Student: A tyrosine lies among the nonpolar side chains of this site on a GNAT-family acetyltransferase from Bacillota.
The target is: MIDITRLSSHYITRFLDESDVDKILEVCQQNTLFYEYTEARPTSEQIQDDMKLTPLGIDLSAKHFFGFFADQDLVAVMDLIDGYPKPEIAYIGFFMVNQAYQGKQIGTTIIDEVVAYLRTIGKTVVRLAIDKGNPQSTHFWKKNGFEIISEADVNGWTKLVAERLLASR
The starting 75-residue minibinder is: MRERAREIAEKIERKTGVRARVSEDPDVLVVIDDRTPLGPYTIEIMERPKGLSANVKSERPALILFPLYLAFLLQ

The two are predicted to dock like this:
């Protein structure tokens, strides 16, 4: 069971809900590069829908849609699924750092601490998908120890499936 | 084709617990109809030279997370 309060030593973590949609939208709208490589659009409706959506067969209780906060500022948004597609795997559905806080240290620090926690609760792999052609996300995830293992096409857009193996059992 | 479609449908049902059926459309292998609190979704799975692909049909287009979740299911 993932305890989001254990995911960061630098930021306060809390679940995001409908009252946070405007803050989330602001973070998403600033990252115009992300939306060049997918059909998705940053709208309040889309964000509300993504808060409730789970992978096929996955209960909502396995979904953790939360923010990293510095005081009142939303530093980053993460969607983290416990046990998808297998119990020993954590899936990052979404991770976006507020542009005001973008830098190699902040995003990398968050991911390192998330991975460290996930290892302590028995996860052996973290998986995610990257929109093919996006140079920012591709560089970020590769730098952070993720390897591309395959491709998939969804709605005519290519997704790169990537994973990071968590060291030792 | 029909046998391969059945194998894929069975794999998806084992992975997700969600019913998948072999399609009657010759261009589509498997169809998944998923009812969610957000409304119904239809997922059509097809075979491409590089592997499996999916089209998601919904009255709520442009979801960010669903295509990213589906990418691994097609493995």
């Amino acid at each position: 069971m993932i305890d989001i309060t254990r995911l960061s030593s630098h930021y306060i973590t809390r679940f995001l809900d409908e009252s946070d949609v405007d803050k989330i939208l602001e973070v998403c709208q600033q990252n115009t590069l992300f939306y060049e490589y997918t059909e998705a659009r940053p709208t309040s409706e889309q964000i509300q829908d993504d808060m409730k959506l789970t992978p096929l067969g996955i209960d909502l209780s396995a979904k953790h849609f939360f923010g990293f906060f510095a005081d009142q500022d939303l530093v980053a948004v993460m969607d983290l699924i416990d046990g998808y597609p297998k119990p020993e795997i954590a899936y990052i559905g979404f991770f976006m750092v507020n542009q005001a806080y973008q830098g190699k240290q902040i995003g990398t620090t968050i991911i390192d601490e998330v991975v460290a926690y996930l290892r302590t609760i028995g996860k052996t792999v973290v998986r995610l998908a990257i929109d093919k052609g996006n140079p920012q996300s591709t560089h970020f995830w590769k730098k952070n120890g993720f390897e591309i293992i395959s491709e998939a096409d969804v709605n005519g857009w290519t997704k790169l499936v990537a994973e990071r193996l968590l060291a030792s059992r | 084709m029909r046998e391969r479609a059945r194998e894929i449908a069975e794999k998806i049902e084992r992975k997700t617990g969600v019913r998948a059926r072999v399609s009657e459309d010759p261009d589509v292998l498997v169809v998944i109809d998923d009812r969610t609190p957000l409304g119904p979704y239809t997922i059509e799975i097809m075979e491409r030279p590089k592997g499996l692909s999916a089209n998601v049909k919904s009255e709520r287009p442009a979801l960010i997370l669903f295509p990213l979740y589906l990418a691994f299911l097609l493995q």

Tutor: That is target Y91. All structures and binding outcomes here are computed predictions, not measurements. Swaps are always in the binder, and each mutant is compared with the reference, the best design so far.

Student: Binder P67 touches target V154, and F72 lies against target P85, Y91, R127 and V161. Would P67G/F72E make a poorer binder?

Tutor: No, it is predicted to be about as good, so the reference stays. The pose shifts, G67 grazes V154, and E72 keeps V161 and hydrogen-bonds to target S150. New polar contacts may offset the lost packing.

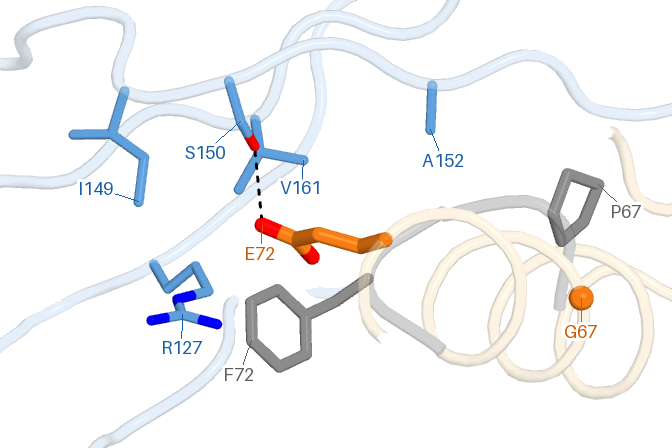
P67G/F72E near target S150 and V161, with the old binder laid onto the new pose, old side chains gray, new ones orange and target residues blue. Throughout, dashed lines are the polar contacts of just the one model drawn; the text counts only contacts that most of the models share.

Student: Binder A54 makes backbone hydrogen bonds with target D153 and N155, and F66 touches target L53. Up, down or flat after A54N/F66Y?

Tutor: Far down, in the prediction. No reliable pose emerges, so contacts cannot tell us which swap is responsible.

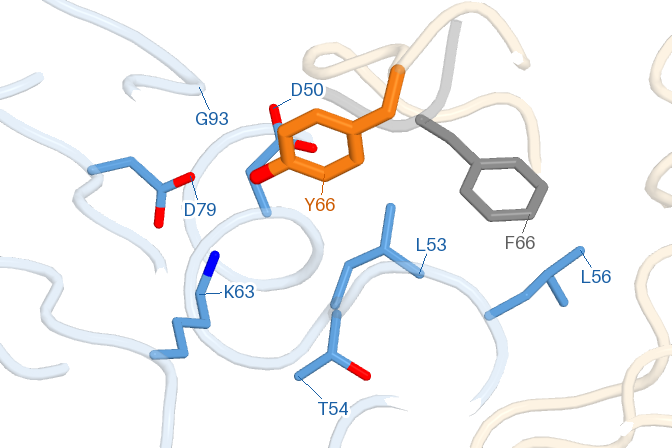
F66Y laid onto the earlier design's pose, near target D50, L53 and L56.

Student: Binder L63 rests on target D49, and L74 on target A152. What is the expected effect of L63Y/L74A?

Tutor: It is expected to diminish binding. In a different pose, Y63 takes the target pocket around P55, I81 and Y91, which binder Y69 fills in the reference, while A74 has no steady partner. That rearrangement may be the cost.

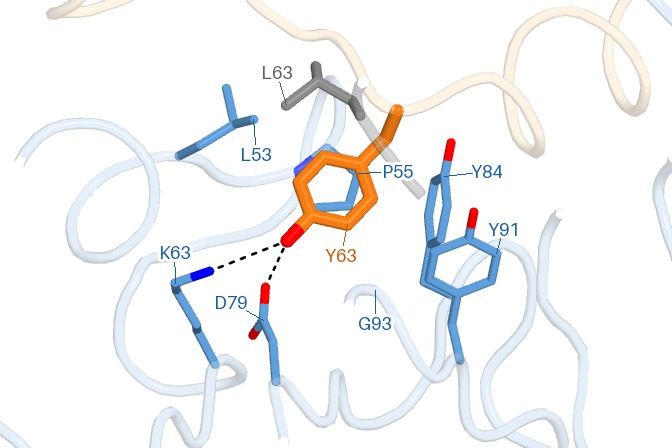
L63Y among target P55, Y84 and Y91, with the old binder laid onto the new pose.

Student: Binder T16 and I43 both touch target L56. Suppose T16K/I43V were introduced. What would happen to binding?

Tutor: It would probably weaken, by the prediction. K16 only brushes target G57, Y84 and P85, and V43 makes no lasting contact. Uncovering the nonpolar L56 is a plausible cause.

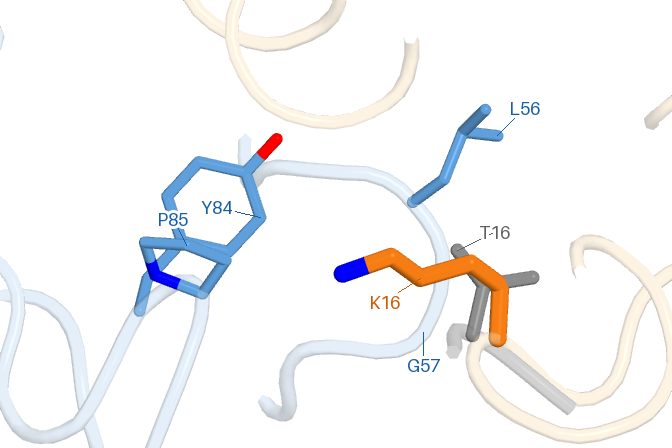
T16K beside target L56, G57, Y84 and P85.

Student: Binder D34 grazes target L56. Binder L65 contacts target D50, D79, G93 and F94, with a backbone hydrogen bond to D50. Keep, cut or indifferent on D34N/L65Q?

Tutor: Indifferent; predicted binding is flat. N34 settles against L56 and Q65 hydrogen-bonds to target K63, but binder L63 and I64 lose contacts, perhaps cancelling the gain.

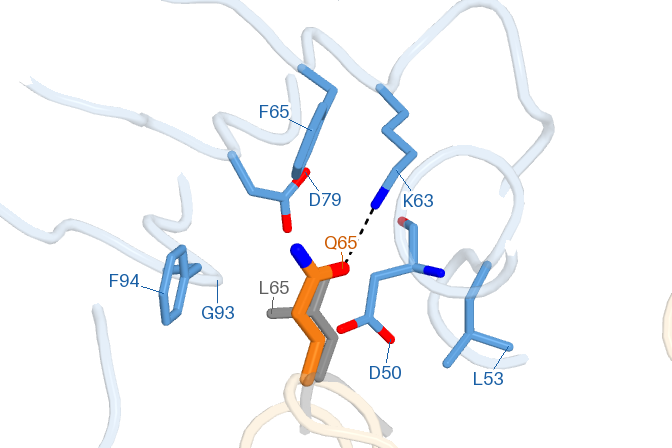
L65Q among target D50, K63, D79 and F94.

Student: Binder A62 skims target E39, A40, R41 and Q46, and F72 still covers the patch around target Y91. Would A62D/F72I bind more poorly?

Tutor: No, it is predicted to bind better, and becomes the reference. D62 hardly engages, while I72 meets target Y84, P85, Y91 and R127. A branched aliphatic side chain may fit there better than a ring, though the swaps are not separated.

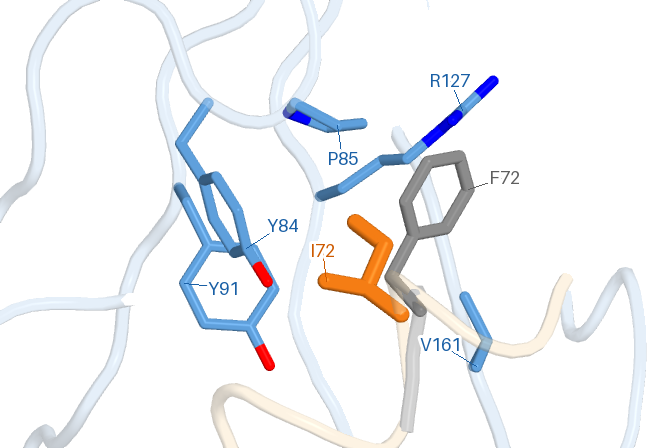
F72I against target Y84, P85, Y91 and R127.

Student: Binder D62 brushes target A40 and Q46, and A71 touches target K159. Up, down or flat after D62A/A71L?

Tutor: Up, as modelled, so the reference now carries L71 and I72, with alanine back at 62. The pose shifts: A62 meets target D49, L71 covers target A152 and V154, and binder K50 forms a salt bridge with target E151. Leucine plausibly buries more nonpolar surface, although removing a charge near D49 could also help.

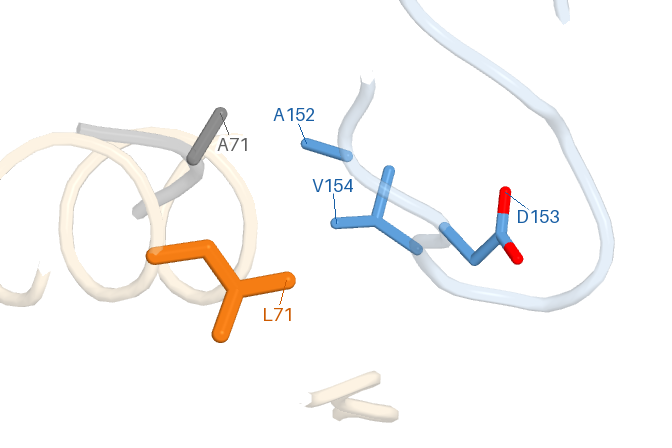
A71L by target A152 and V154, with the old binder laid onto the new pose.

Student: Binder A62 now rests on target D49, and L68 on target A129, V154 and K159. In short, what should A62S/L68F do?

Tutor: It is expected to diminish binding greatly. S62 hydrogen-bonds to target Q46 and D49, but F68 retains only K159 as the pose shifts. The ring may be too bulky for leucine's niche.

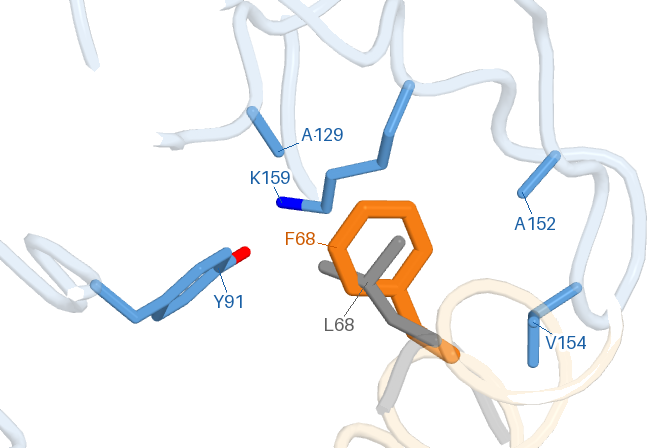
L68F near target A129, V154 and K159.

Student: With binder A62 on target D49, and F66 on target L53 and L56, what would happen after A62N/F66V?

Tutor: Probably little change in computed binding. N62 moves to target Q46, and V66 keeps only L56. Binder L38 and L63 pick up L53, which may compensate.

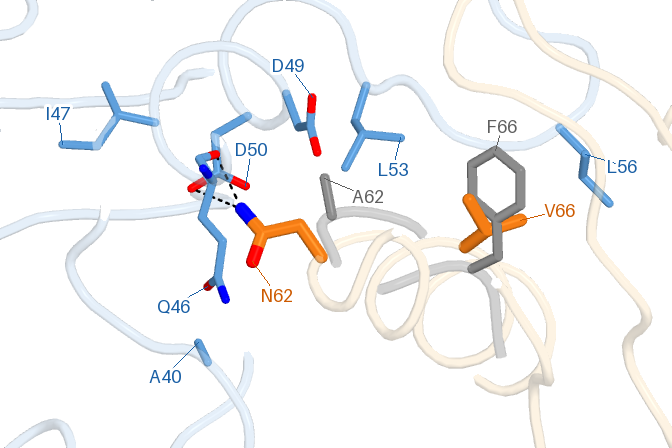
A62N/F66V near target Q46, D49, L53 and L56.

Student: Binder Y69 nestles among target P55, I81, Y84 and Y91, with a backbone hydrogen bond to Y84, and L73 skims target Y84 and P85. Your call on Y69R/L73E?

Tutor: Cut; predicted binding worsens sharply. R69 loses I81 and the hydrogen bond, while E73 presses on P85. Charges probably suit this largely nonpolar area badly, though either swap could be responsible.

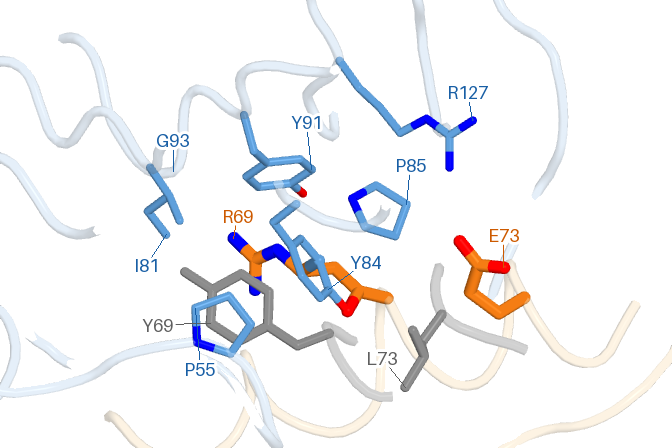
Y69R/L73E by target P55, I81, Y84, P85 and Y91.

Student: Binder P67 sits against target V154. Would P67E alone give a poorer binder?

Tutor: Yes, a poorer one is predicted. E67 keeps V154 and hydrogen-bonds to the backbone of target N155, but binder N55 loses its own bond there, and binder Y69 loses target I81. Glutamate may disturb how the helix seats.

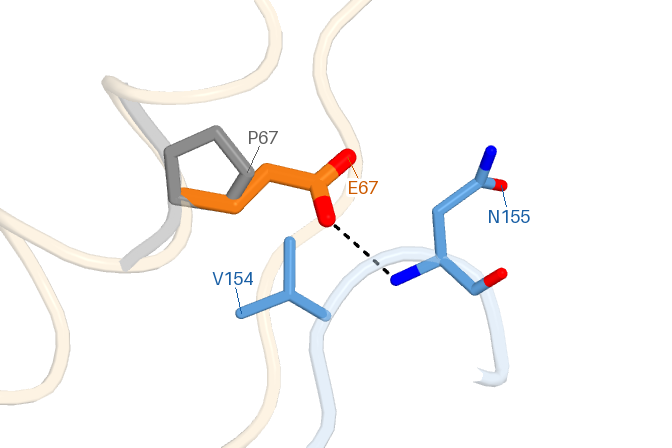
P67E beside target V154 and N155.

Student: Binder K50 pairs with target E151 but lies near the like charge of target K132. Up, down or flat after K50Q?

Tutor: Flat, as computed. Q50 has no stable target contact, so losing an attraction and a repulsion together may even out.

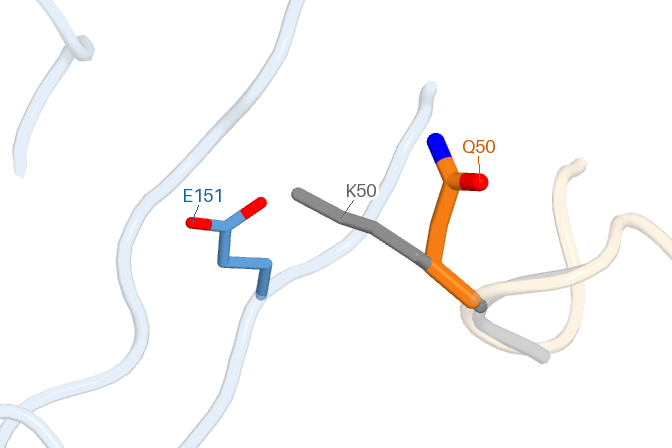
K50Q near target E151.

Student: Binder F66 leans on target L53 and L56. What effect is expected from F66L?

Tutor: It is expected to enhance binding, and L66 joins the reference. It holds both target leucines, and binder L38 now reaches L53 too. Leucine perhaps spans the pair while leaving its neighbours more room than a ring does.

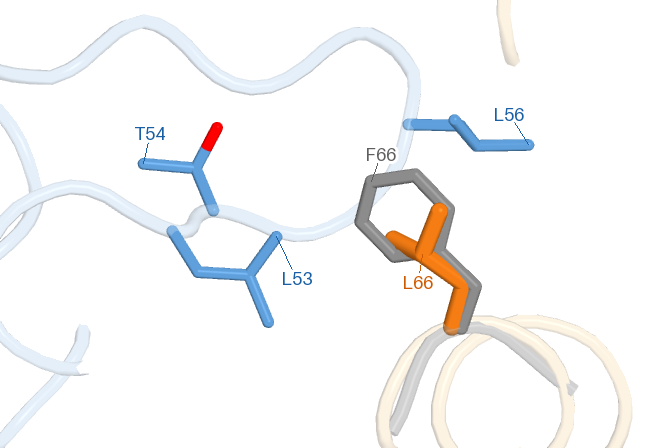
F66L against target L53, T54 and L56.

Student: Binder I72 contacts target P85, Y91 and V161. Suppose I72E were introduced. What then?

Tutor: Modelled binding would likely weaken. E72 gains a hydrogen bond to Y91 and a salt bridge with target R127, but loses P85. Those bonds apparently do not repay stripping water from a charge and giving up isoleucine's fit. The earlier flat result with glutamate is against phenylalanine, with P67G alongside.

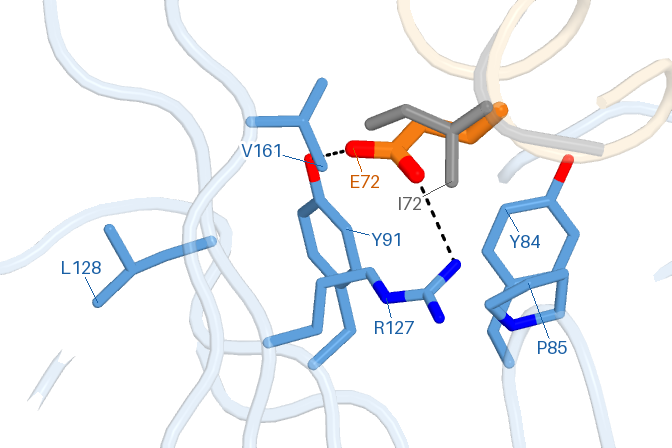
I72E among target P85, Y91, R127 and V161.

Student: Binder P61 touches target E45 and Q46, and Y69 fills the pocket beside target Y91. Keep, cut or indifferent on P61E/Y69L?

Tutor: Cut; predicted binding is far worse, with no dependable pose to interpret. Leucine might underfill the pocket, or E61 might repel the acidic E45, but both are guesses.

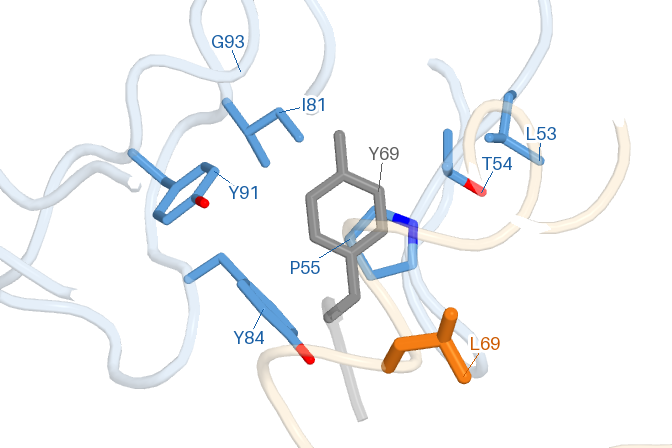
Y69L laid onto the earlier design's pose, among target P55, I81, Y84 and Y91.

Student: Binder S53 touches target D153, and N55 hydrogen-bonds to the backbone of target N155. Would S53Q/N55R be a poorer binder?

Tutor: No, about as good as before in the prediction. Q53 keeps D153, while R55 only grazes N155, which suggests that the lost bond contributes little.

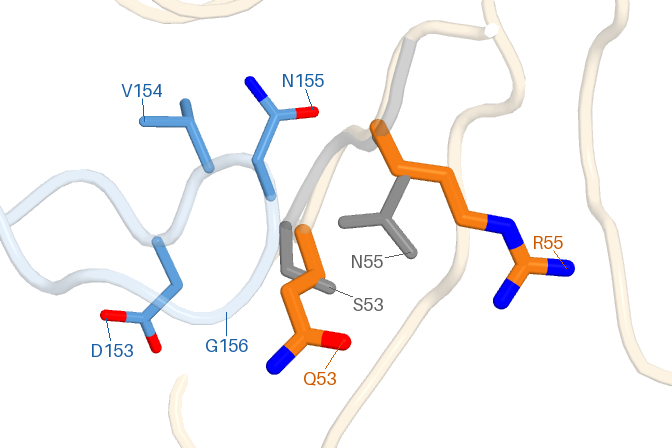
S53Q/N55R along target D153, V154 and N155.

Student: Binder P67 lies on target V154, and Y69 among target P55, I81, Y84 and Y91. Up, down or flat after P67G/Y69W?

Tutor: Up, by prediction, and both swaps enter the reference. W69 keeps tyrosine's contacts and adds target L53 and T54. G67 scarcely reaches V154, but binder I64 now does. The larger ring probably fills the pocket better, though no mutant isolates it from the glycine.

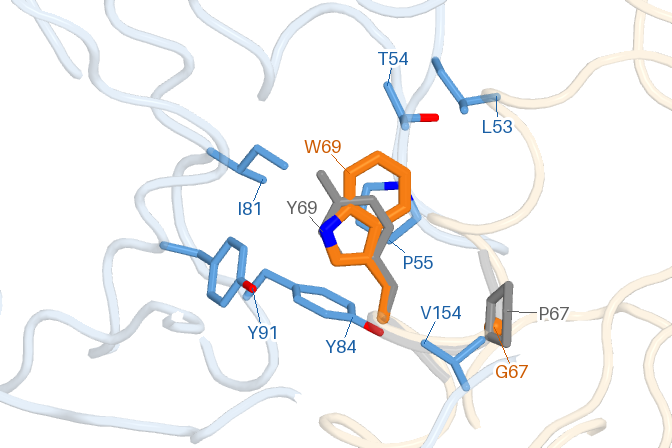
P67G/Y69W with target L53, T54, P55, Y84, Y91 and V154.

Student: Binder L65 now rests on target L53. Briefly, what is expected of L65N?

Tutor: It is expected to have no real effect, so the reference stays. N65 merely brushes target D50 and L53. Binder L63, L66 and W69 may already cover L53 well enough.

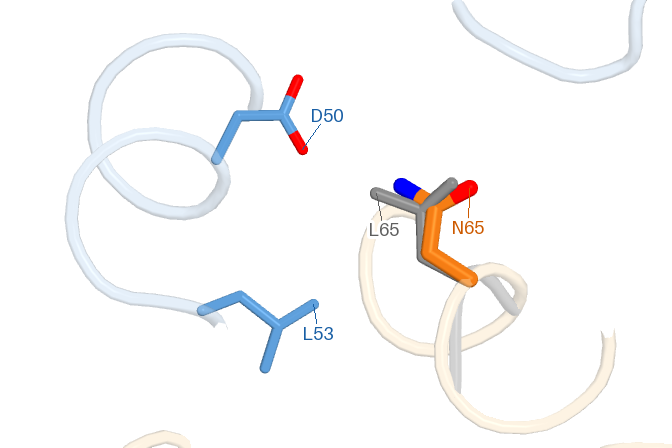
L65N near target D50 and L53.

Student: Which design comes out best overall?

Tutor: The one carrying F66L/P67G/Y69W/A71L/F72I, predicted to bind far better than the start, with a confidently modelled interface.
Its sequence is: MRERAREIAEKIERKTGVRARVSEDPDVLVVIDDRTPLGPYTIEIMERPKGLSANVKSERPALILLGLWLLILLQ

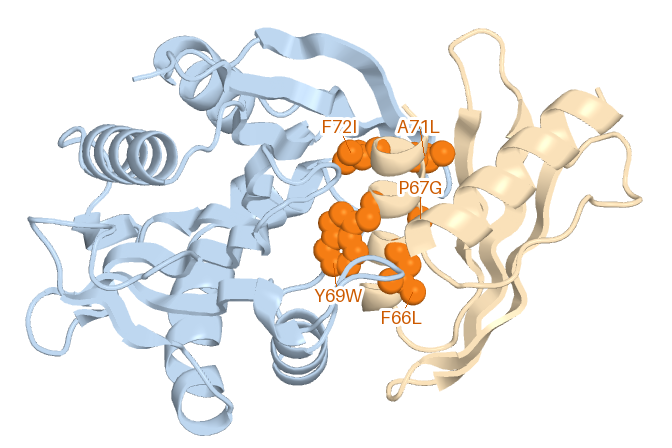
The final complex, with the target pale blue, the binder pale orange and side chains that differ from the start as orange spheres.

Student: So what does this target want from a binder?

Tutor: The predictions favor a nonpolar face on the binder's second helix, centred on a large aromatic at 69 in the target pocket of P55, I81, Y84 and Y91. Around it they prefer aliphatic side chains to rings: leucine at 66 on target L53 and L56, at 68 on target A129 and K159, and at 71 on target A152, with isoleucine at 72 on target P85, Y91 and V161. Of the gains, only F66L is isolated by a single swap.

Beside the helix, the best design retains backbone hydrogen bonds from binder A54 and V56 to the target's D153 to N155 stretch, and binder T16 and V18 cover target L56. Binder positions 50, 53, 55 and 65 appear tolerant of polar swaps.

The predictions disfavor glutamate in place of binder P67 or I72, even when it makes new polar bonds. With less certainty, since these swaps come in pairs, they also argue against a charged or smaller residue at 69, a ring at 63 or 68, and uncovering target L56.